# Tuning a minibinder against a DUF503 protein

The target was a DUF503 domain-containing protein from Selenomonadales.

Target sequence: MFVAVCIIDLFLPGAGSLKGKRQILKSIIERIKARTNASVAETDAQDLWQRAVIAVAMVSGDKALLERQISIIRRIVEDNAEVEQVDFTVEYL

Starting binder: MNPAPMSLKEITKAFKRAAMEQKTEEEAIERVRELGEEFIKKGASKKWVEAGVKVIVDQAPNLIKLQQ

In silico complex, binder last:
């Protein structure tokens, strides 16, 4: 059994409000959930509403599946014009 | 606020370990939520703990199923 956690630190230069930030993050989260078996939670950087952290967890007996899903998540983030990736870490637990 | 609070990685790793020590999905969910409350009391970020709880609890069925 393989358990992977992705922690994605984002900069949202165009977010003008907390509501705008939530809309951007909701779109990313929905796309991740649509293309993977991941569970996803958003959280806030403490001091910055133009920053966000997304936690993603995935479980499978197939490590190759998890690696493909991680690549899908990277692409979803890279392809979103409203965010810039500050950091993208992967931890197998 | 020294030493630094638990990171989201440390939180999720602890939750995965605690969940996998249980025999049922319900016990895993309960144990993760209890541990999360303990982390908040010890100064961990409430928002990070809540995120960690959500992602691990949502995966609890798979954790228990694949462990067996």
């Amino acid at each position: 059994m393989f358990v992977a956690v992705c922690i994605i630190d984002l900069f949202l230069p165009g977010a003008g409000s907390l509501k705008g930030k939530r809309q951007i993050l909701k779109s990313i989260i929905e796309r991740i959930k649509a293309r993977t078996n991941a569970s996803v939670a958003e959280t806030d950087a403490q001091d910055l509403w133009q920053r966000a952290v997304i936690a993603v967890a995935m479980v499978s007996g197939d490590k190759a599946l998890l690696e493909r899903q991680i690549s899908i998540i990277r692409r979803i983030v890279e392809d979103n014009a409203e965010v810039e990736q500050v950091d993208f870490t992967v931890e197998y637990l | 606020m020294n030493p630094a609070p638990m990171s989201l990685k440390e939180i999720t790793k602890a939750f995965k370990r605690a969940a996998m020590e249980q025999k049922t999905e319900e016990e895993a969910i309960e144990r993760v939520r209890e541990l999360g409350e303990e982390f908040i009391k010890k100064g961990a970020s409430k928002k990070w703990v809540e995120a960690g709880v959500k992602v691990i609890v949502d995966q609890a069925p798979n954790l228990i199923k694949l462990q067996q």

All structures and binding outcomes here were predicted from models of the interface, not measured.

## Step 1: L8S

L8S sharply weakened predicted binding relative to the starting design, the first template. In the binder's first helix, Leu8 had rested against target Ile7; with serine, the binder could not be placed reliably. A small polar side chain probably could not cover that greasy spot, and Leu8 stayed.

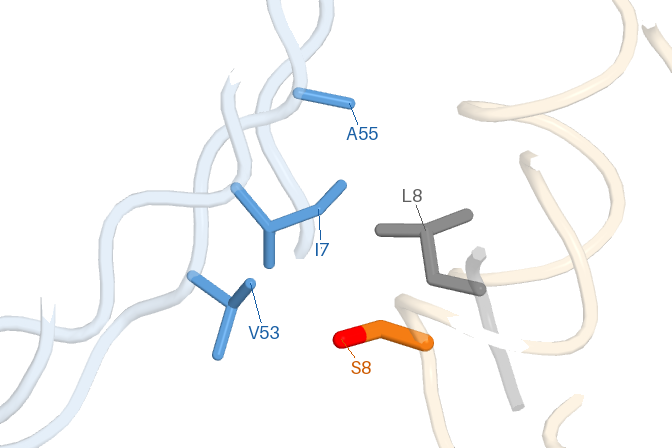
L8S, with the old side chain in gray, the new one in orange, and target Ile7, Val53 and Ala55 in blue. These views use one predicted model apiece and draw its polar contacts as dashes; a bond that most other predictions lack is treated as absent in the text.

## Step 2: Q59M

So here was the deal with Q59M: it was predicted to bind worse. Binder Gln59, in helix 3, had hydrogen-bonded to the backbone of target Asn37 and touched target Ser39, Ala57 and Val59. Methionine lacks that amide, but no trustworthy pose emerged to show whether bonding or shape was responsible. The template stood.

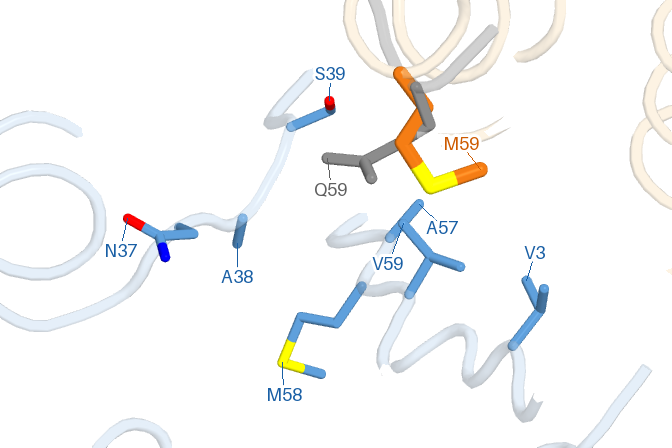
Q59M beside target Asn37, Ser39, Ala57 and Val59.

## Step 3: L66R

With L66R, modeled binding fell steeply. Binder Leu66, late in helix 3, had nestled against target Met1, Val59 and Ser60. The variant's docking was uncertain, but a long, charged arginine likely suited this largely nonpolar patch poorly. It was dropped.

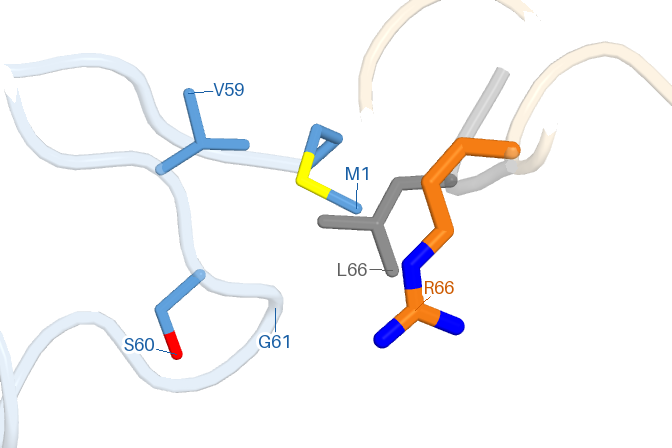
L66R near target Met1, Val59 and Ser60.

## Step 4: D58S and L63K

The D58S/L63K variant badly underperformed the template in predicted binding. On binder helix 3, Asp58 had contacted target Ser39, and Leu63 target Val59. Putting lysine's charge beside a valine was a plausible cause, but with paired mutations and no dependable pose, neither could be singled out. Both were discarded.

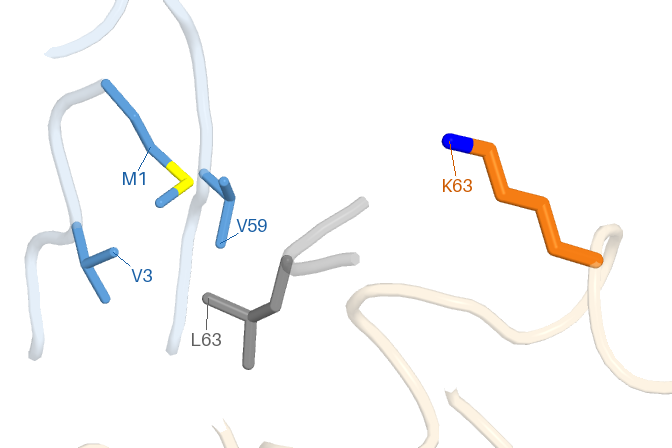
L63K, with the variant laid onto the earlier design's pose, near target Met1, Val3 and Val59.

## Step 5: Q59H

Following Q59H, the complex showed severely impaired binding in the prediction, and no convincing arrangement emerged. Histidine can form hydrogen bonds, but its rigid ring may have fitted poorly where glutamine lay against target Ser39, Ala57 and Val59. The binder kept Gln59.

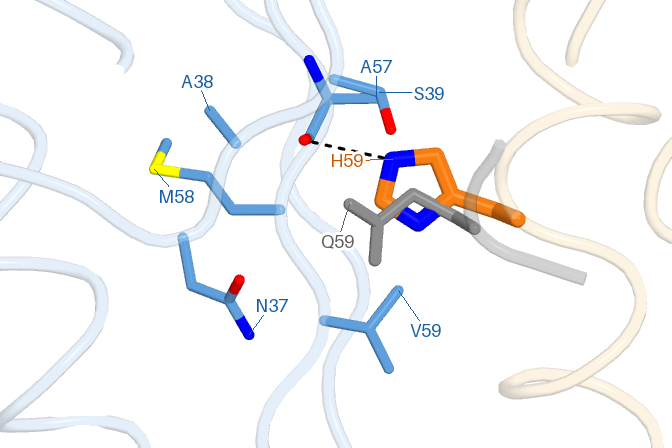
Q59H among target Asn37, Ser39, Ala57 and Val59.

## Step 6: K9L

K9L greatly improved predicted binding. In binder helix 1, Lys9 had leaned on target Glu91 without forming a salt bridge. Leucine kept that contact and also reached target Val5, suggesting that covering nonpolar strand surface was worth more here than a positive charge. This variant became the template.

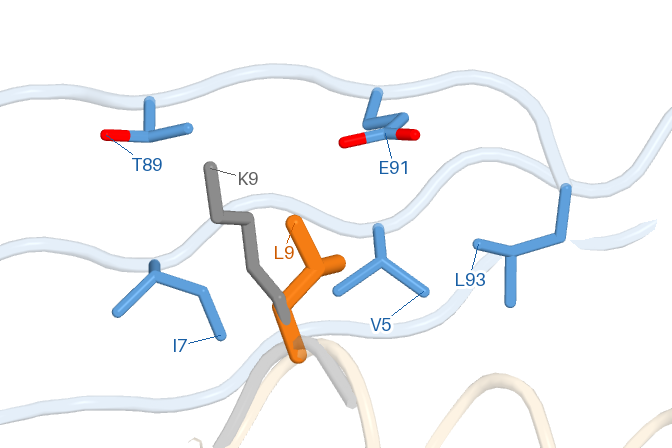
K9L alongside target Val5, Ile7 and Glu91.

## Step 7: L63I

The story with L63I was that it was expected to bind far worse. Isoleucine in helix 3 kept leucine's contact with target Val59 and added target Met1. Meanwhile, binder Val55 lost its backbone hydrogen bond to target Ser39, and binder Gln59 traded a bond to the target's Ala57 backbone for bonds to its Ser39 and its Val59 backbone. Branching close to the main chain may have nudged the helix, so Leu63 remained.

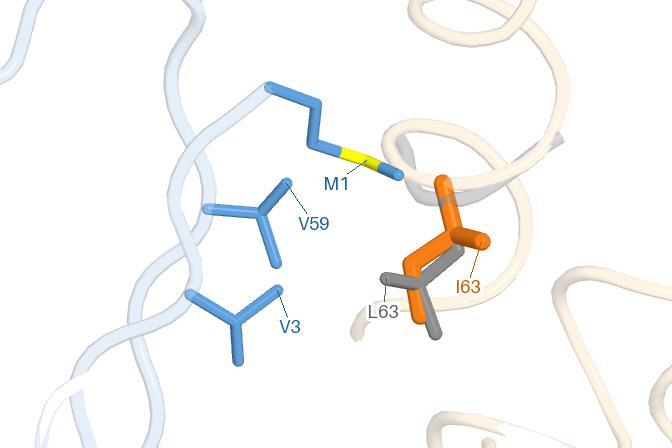
L63I next to target Met1, Val3 and Val59.

## Step 8: P5E

With P5E, computed binding improved. Neither proline nor glutamate made lasting contact with the target from this loop near the binder's N-terminus, so the contacts did not explain the gain. Glu5 joined Leu9 in the template.

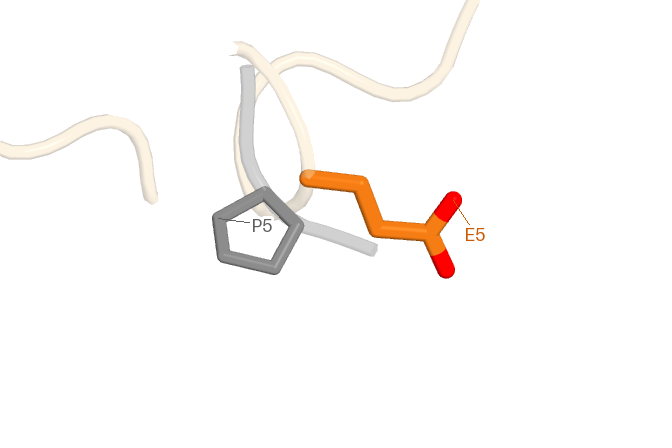
P5E, with no target residue close enough to be drawn.

## Step 9: L63I

On the template now carrying Glu5, L63I again underperformed in predicted binding, though less severely. Isoleucine once more touched target Met1 as well as Val59, and binder Gln59 moved a hydrogen bond from the target's Ala57 backbone to its Val59 backbone. Leucine's shape apparently mattered more than the added contact, and it was retained.

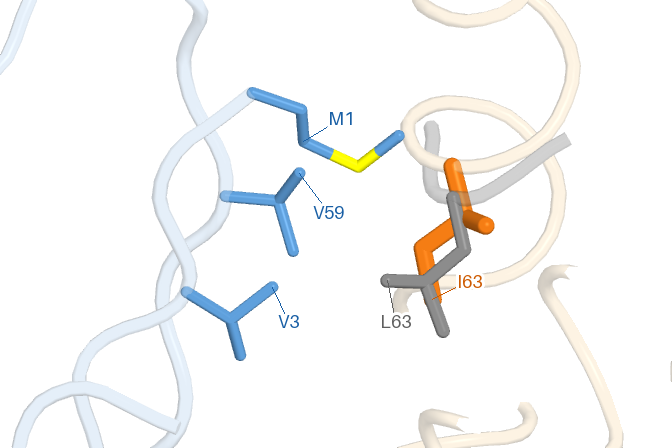
L63I with target Met1, Val3 and Val59.

## Step 10: Q59L and Q67V

Following Q59L and Q67V, modeled binding was heavily impaired. Binder Leu59 sat against target Ala57, Met58 and Val59, but gave up glutamine's contact with target Ser39 and its bonds to the target's Asn37 and Ala57 backbones. Further along helix 3, Val67 settled onto target Met1, which Gln67 had only grazed, and binder Lys47 lost contact with target Asp44. The new nonpolar contacts evidently did not compensate, though neither mutation was isolated. Neither was kept.

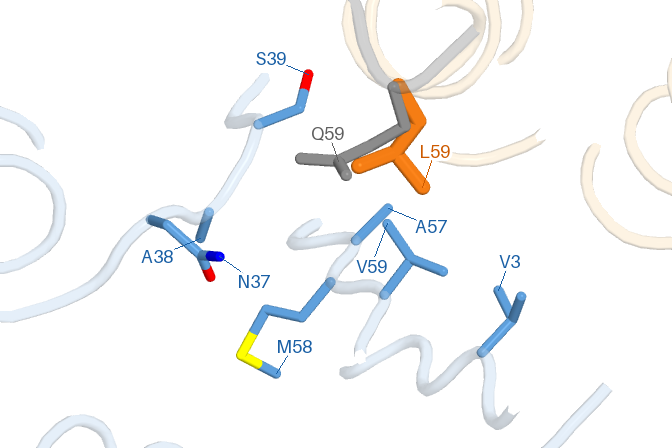
Q59L beside target Asn37, Ser39, Ala57, Met58 and Val59.

## Step 11: L66S

L66S weakened predicted binding. Serine still touched target Met1 but no longer reached target Val59 or Ser60, and binder Met20 also came away from Met1. This patch seemed to need leucine's nonpolar bulk, and the template was unchanged.

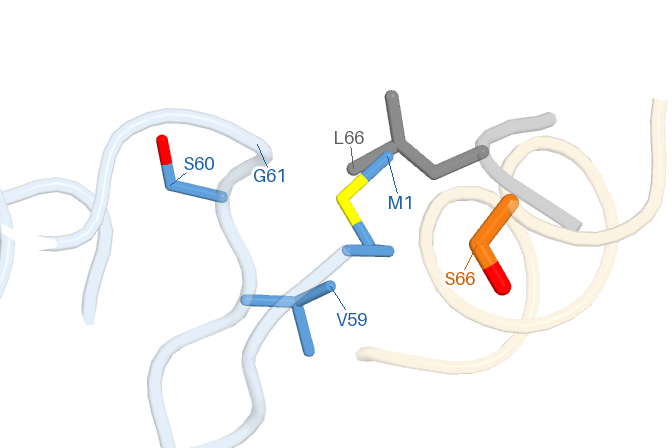
L66S by target Met1, Val59 and Ser60.

## Step 12: L8V

Here was how L8V went: it was predicted to bind much worse. Valine still met target Ile7, so the contacts alone did not account for the drop. Together with L8S, the result suggested that leucine's reach, or its stronger preference for helices, mattered. Leu8 was kept.

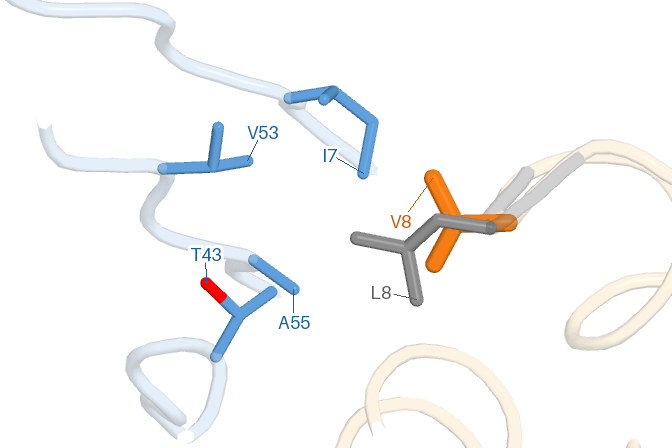
L8V near target Ile7, Val53 and Ala55.

## Step 13: K16W and V55K

With K16W and V55K, computed binding weakened drastically, and the binder's placement became unreliable. Lys16 in binder helix 1 had touched target Val3 and Leu93, while Val55 in helix 3 had covered target Ser39, Val40, Ala41, Ala55 and Ala57. Burying a charge on that surface could have been costly, as could crowding from tryptophan. Both mutations were left behind.

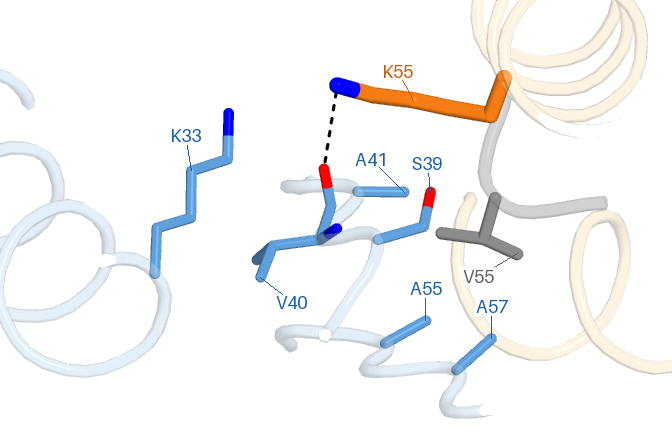
V55K among target Ser39, Val40, Ala41, Ala55 and Ala57.

## Step 14: K47S

The K47S variant outperformed the template in predicted binding. Early in binder helix 3, Lys47 had simply rested on target Asp44, whereas serine hydrogen-bonded to that residue's backbone. The short hydroxyl side chain probably made a better anchor than flexible lysine, even though binder Leu66 lost contact with target Val59. Ser47 was carried forward.

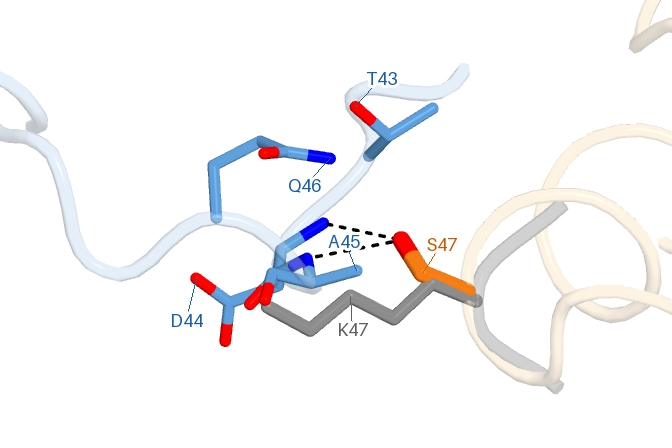
K47S beside target Thr43 and Asp44.

## Step 15: K16A and I29K

Following K16A and I29K, the modeled complex showed improved binding. Binder Ala16 only brushed target Val3 and Leu93, where lysine had made firm contact, and position 29 in helix 2 had no stable target contact before or after.

Elsewhere, binder Lys13 reached target Glu91, and binder Arg17 reached target Leu93. Binder Gln59 gained a hydrogen bond to target Ser39 and lost one to the target's Ala57 backbone, while Ser39 lost its bond to binder Val55 and its contact with binder Asp58. The helices may have reseated, but neither mutation could take sole credit. Both entered the template.

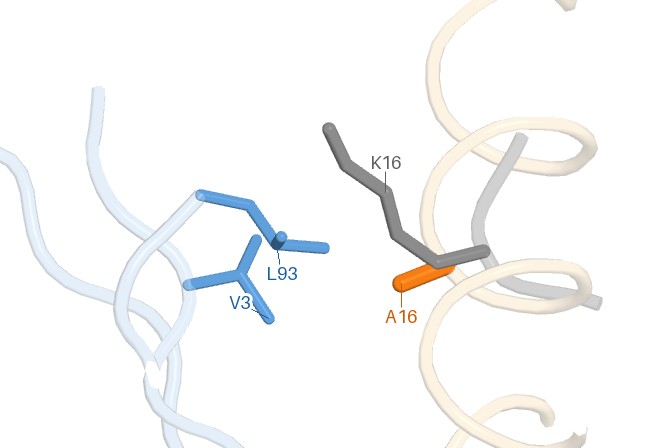
K16A with target Val3 and Leu93.

## Step 16: Q59V

Q59V had essentially no effect on predicted binding. Valine retained contact with target Ala57 and Val59 but lost glutamine's hydrogen bonds. Binder Leu63 left target Val59, and binder Lys54 approached the like-charged target Lys33. Binder Asp58 gained a hydrogen bond to target Ser39, perhaps offsetting those costs. Gln59 stayed, although its amide appeared dispensable in this template.

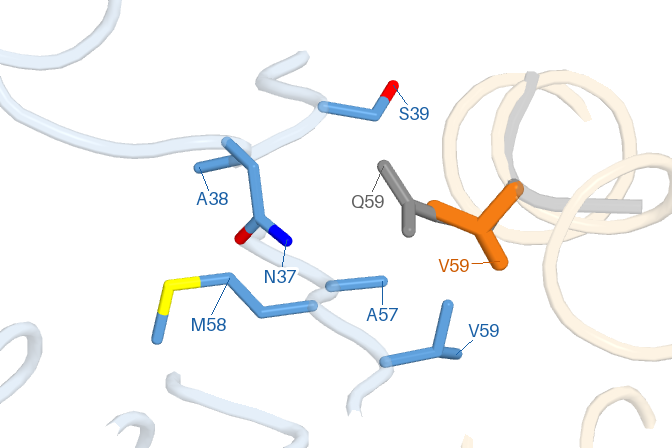
Q59V near target Ser39, Ala57 and Val59.

## Step 17: W48K

As for W48K, it was expected to bind about the same. Trp48 in binder helix 3 had lain against target Thr43, which lysine scarcely reached, while binder Leu8 picked up target Ala55. The aromatic ring seemed to contribute little, and the template stood.

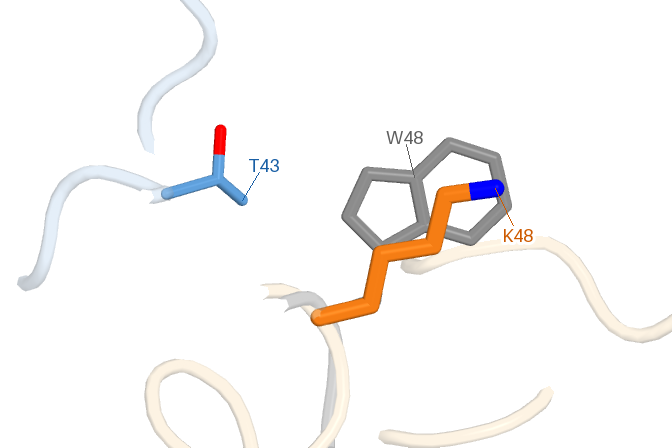
W48K next to target Thr43.

## Step 18: S47P

With S47P, modeled binding held steady. Serine's bond to target Asp44 gave way to a backbone hydrogen bond with target Thr43, which binder Ala51 now touched too. Proline is often tolerated near the start of a helix, and one anchor may have replaced another. Ser47 remained.

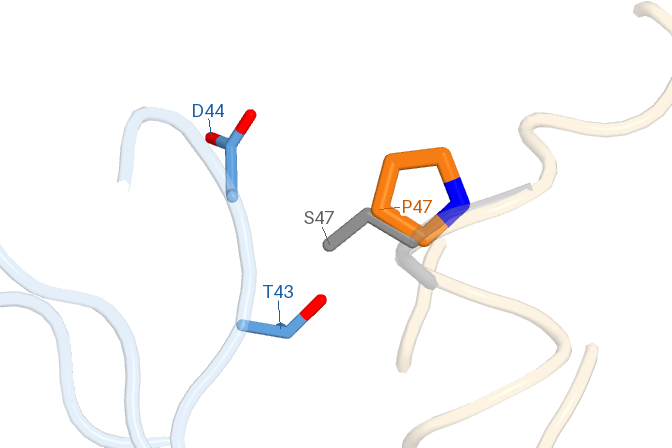
S47P alongside target Thr43 and Asp44.

## Step 19: A16I and L66V

The A16I/L66V variant fell short of the template in predicted binding. Binder Ile16 restored contact with target Val3 and Leu93, while binder Val66 held target Met1 and Val59 but lost Ser60. Binder Arg17 and Gln59 left target Leu93 and Met58, respectively, and binder Asn62 gained target Val59. Added bulk at position 16 or shorter reach at 66 could have been responsible; neither was adopted.

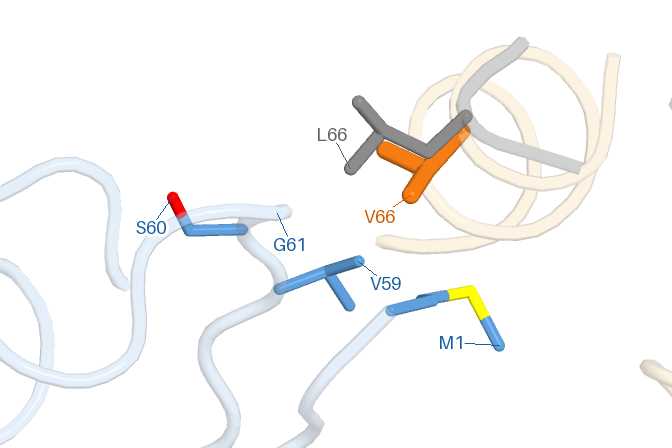
L66V beside target Met1, Val59 and Ser60.

## The final design and what the target wants

The best design came from step 15. It carried P5E, K9L, K16A, I29K and K47S, and was predicted to bind far better than the start.

Final binder: MNPAEMSLLEITKAFARAAMEQKTEEEAKERVRELGEEFIKKGASKSWVEAGVKVIVDQAPNLIKLQQ

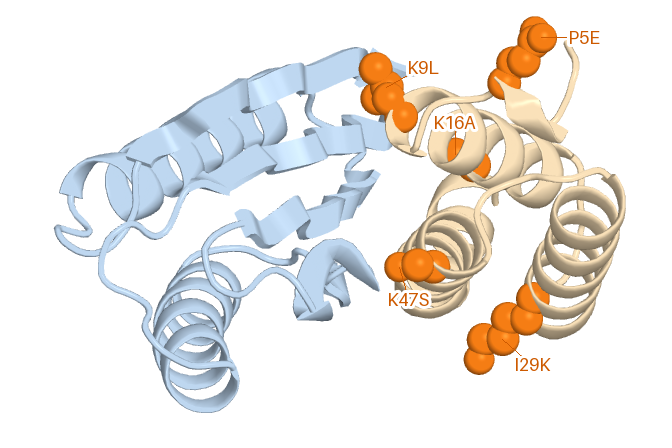
The whole final complex, with the target in pale blue, the binder in pale orange and side chains that differ from the start as orange spheres.

The predictions favored nonpolar side chains on binder helices 1 and 3, laid across the target's strands. Leucine did best at binder positions 8 and 9, over target Val5 and Ile7, and at 63 and 66, over target Met1 and Val59. Binder Val55 covered the alanine-rich surface between those patches.

Polar contacts allowed more freedom. Binder position 59 accepted hydrogen-bonding glutamine or, in the final template, compact valine; earlier variants with methionine, histidine or leucine there fared worse. Serine or proline suited position 47, and position 48 did not need a ring. Glu5 and the Ala16/Lys29 pair helped predicted binding for less certain reasons.

The predictions argued against shortening Leu8 or Leu66, swapping Leu63 for isoleucine, and placing positive charge at binder positions 55, 63 or 66, although the charges at 55 and 63 were tested only alongside other mutations.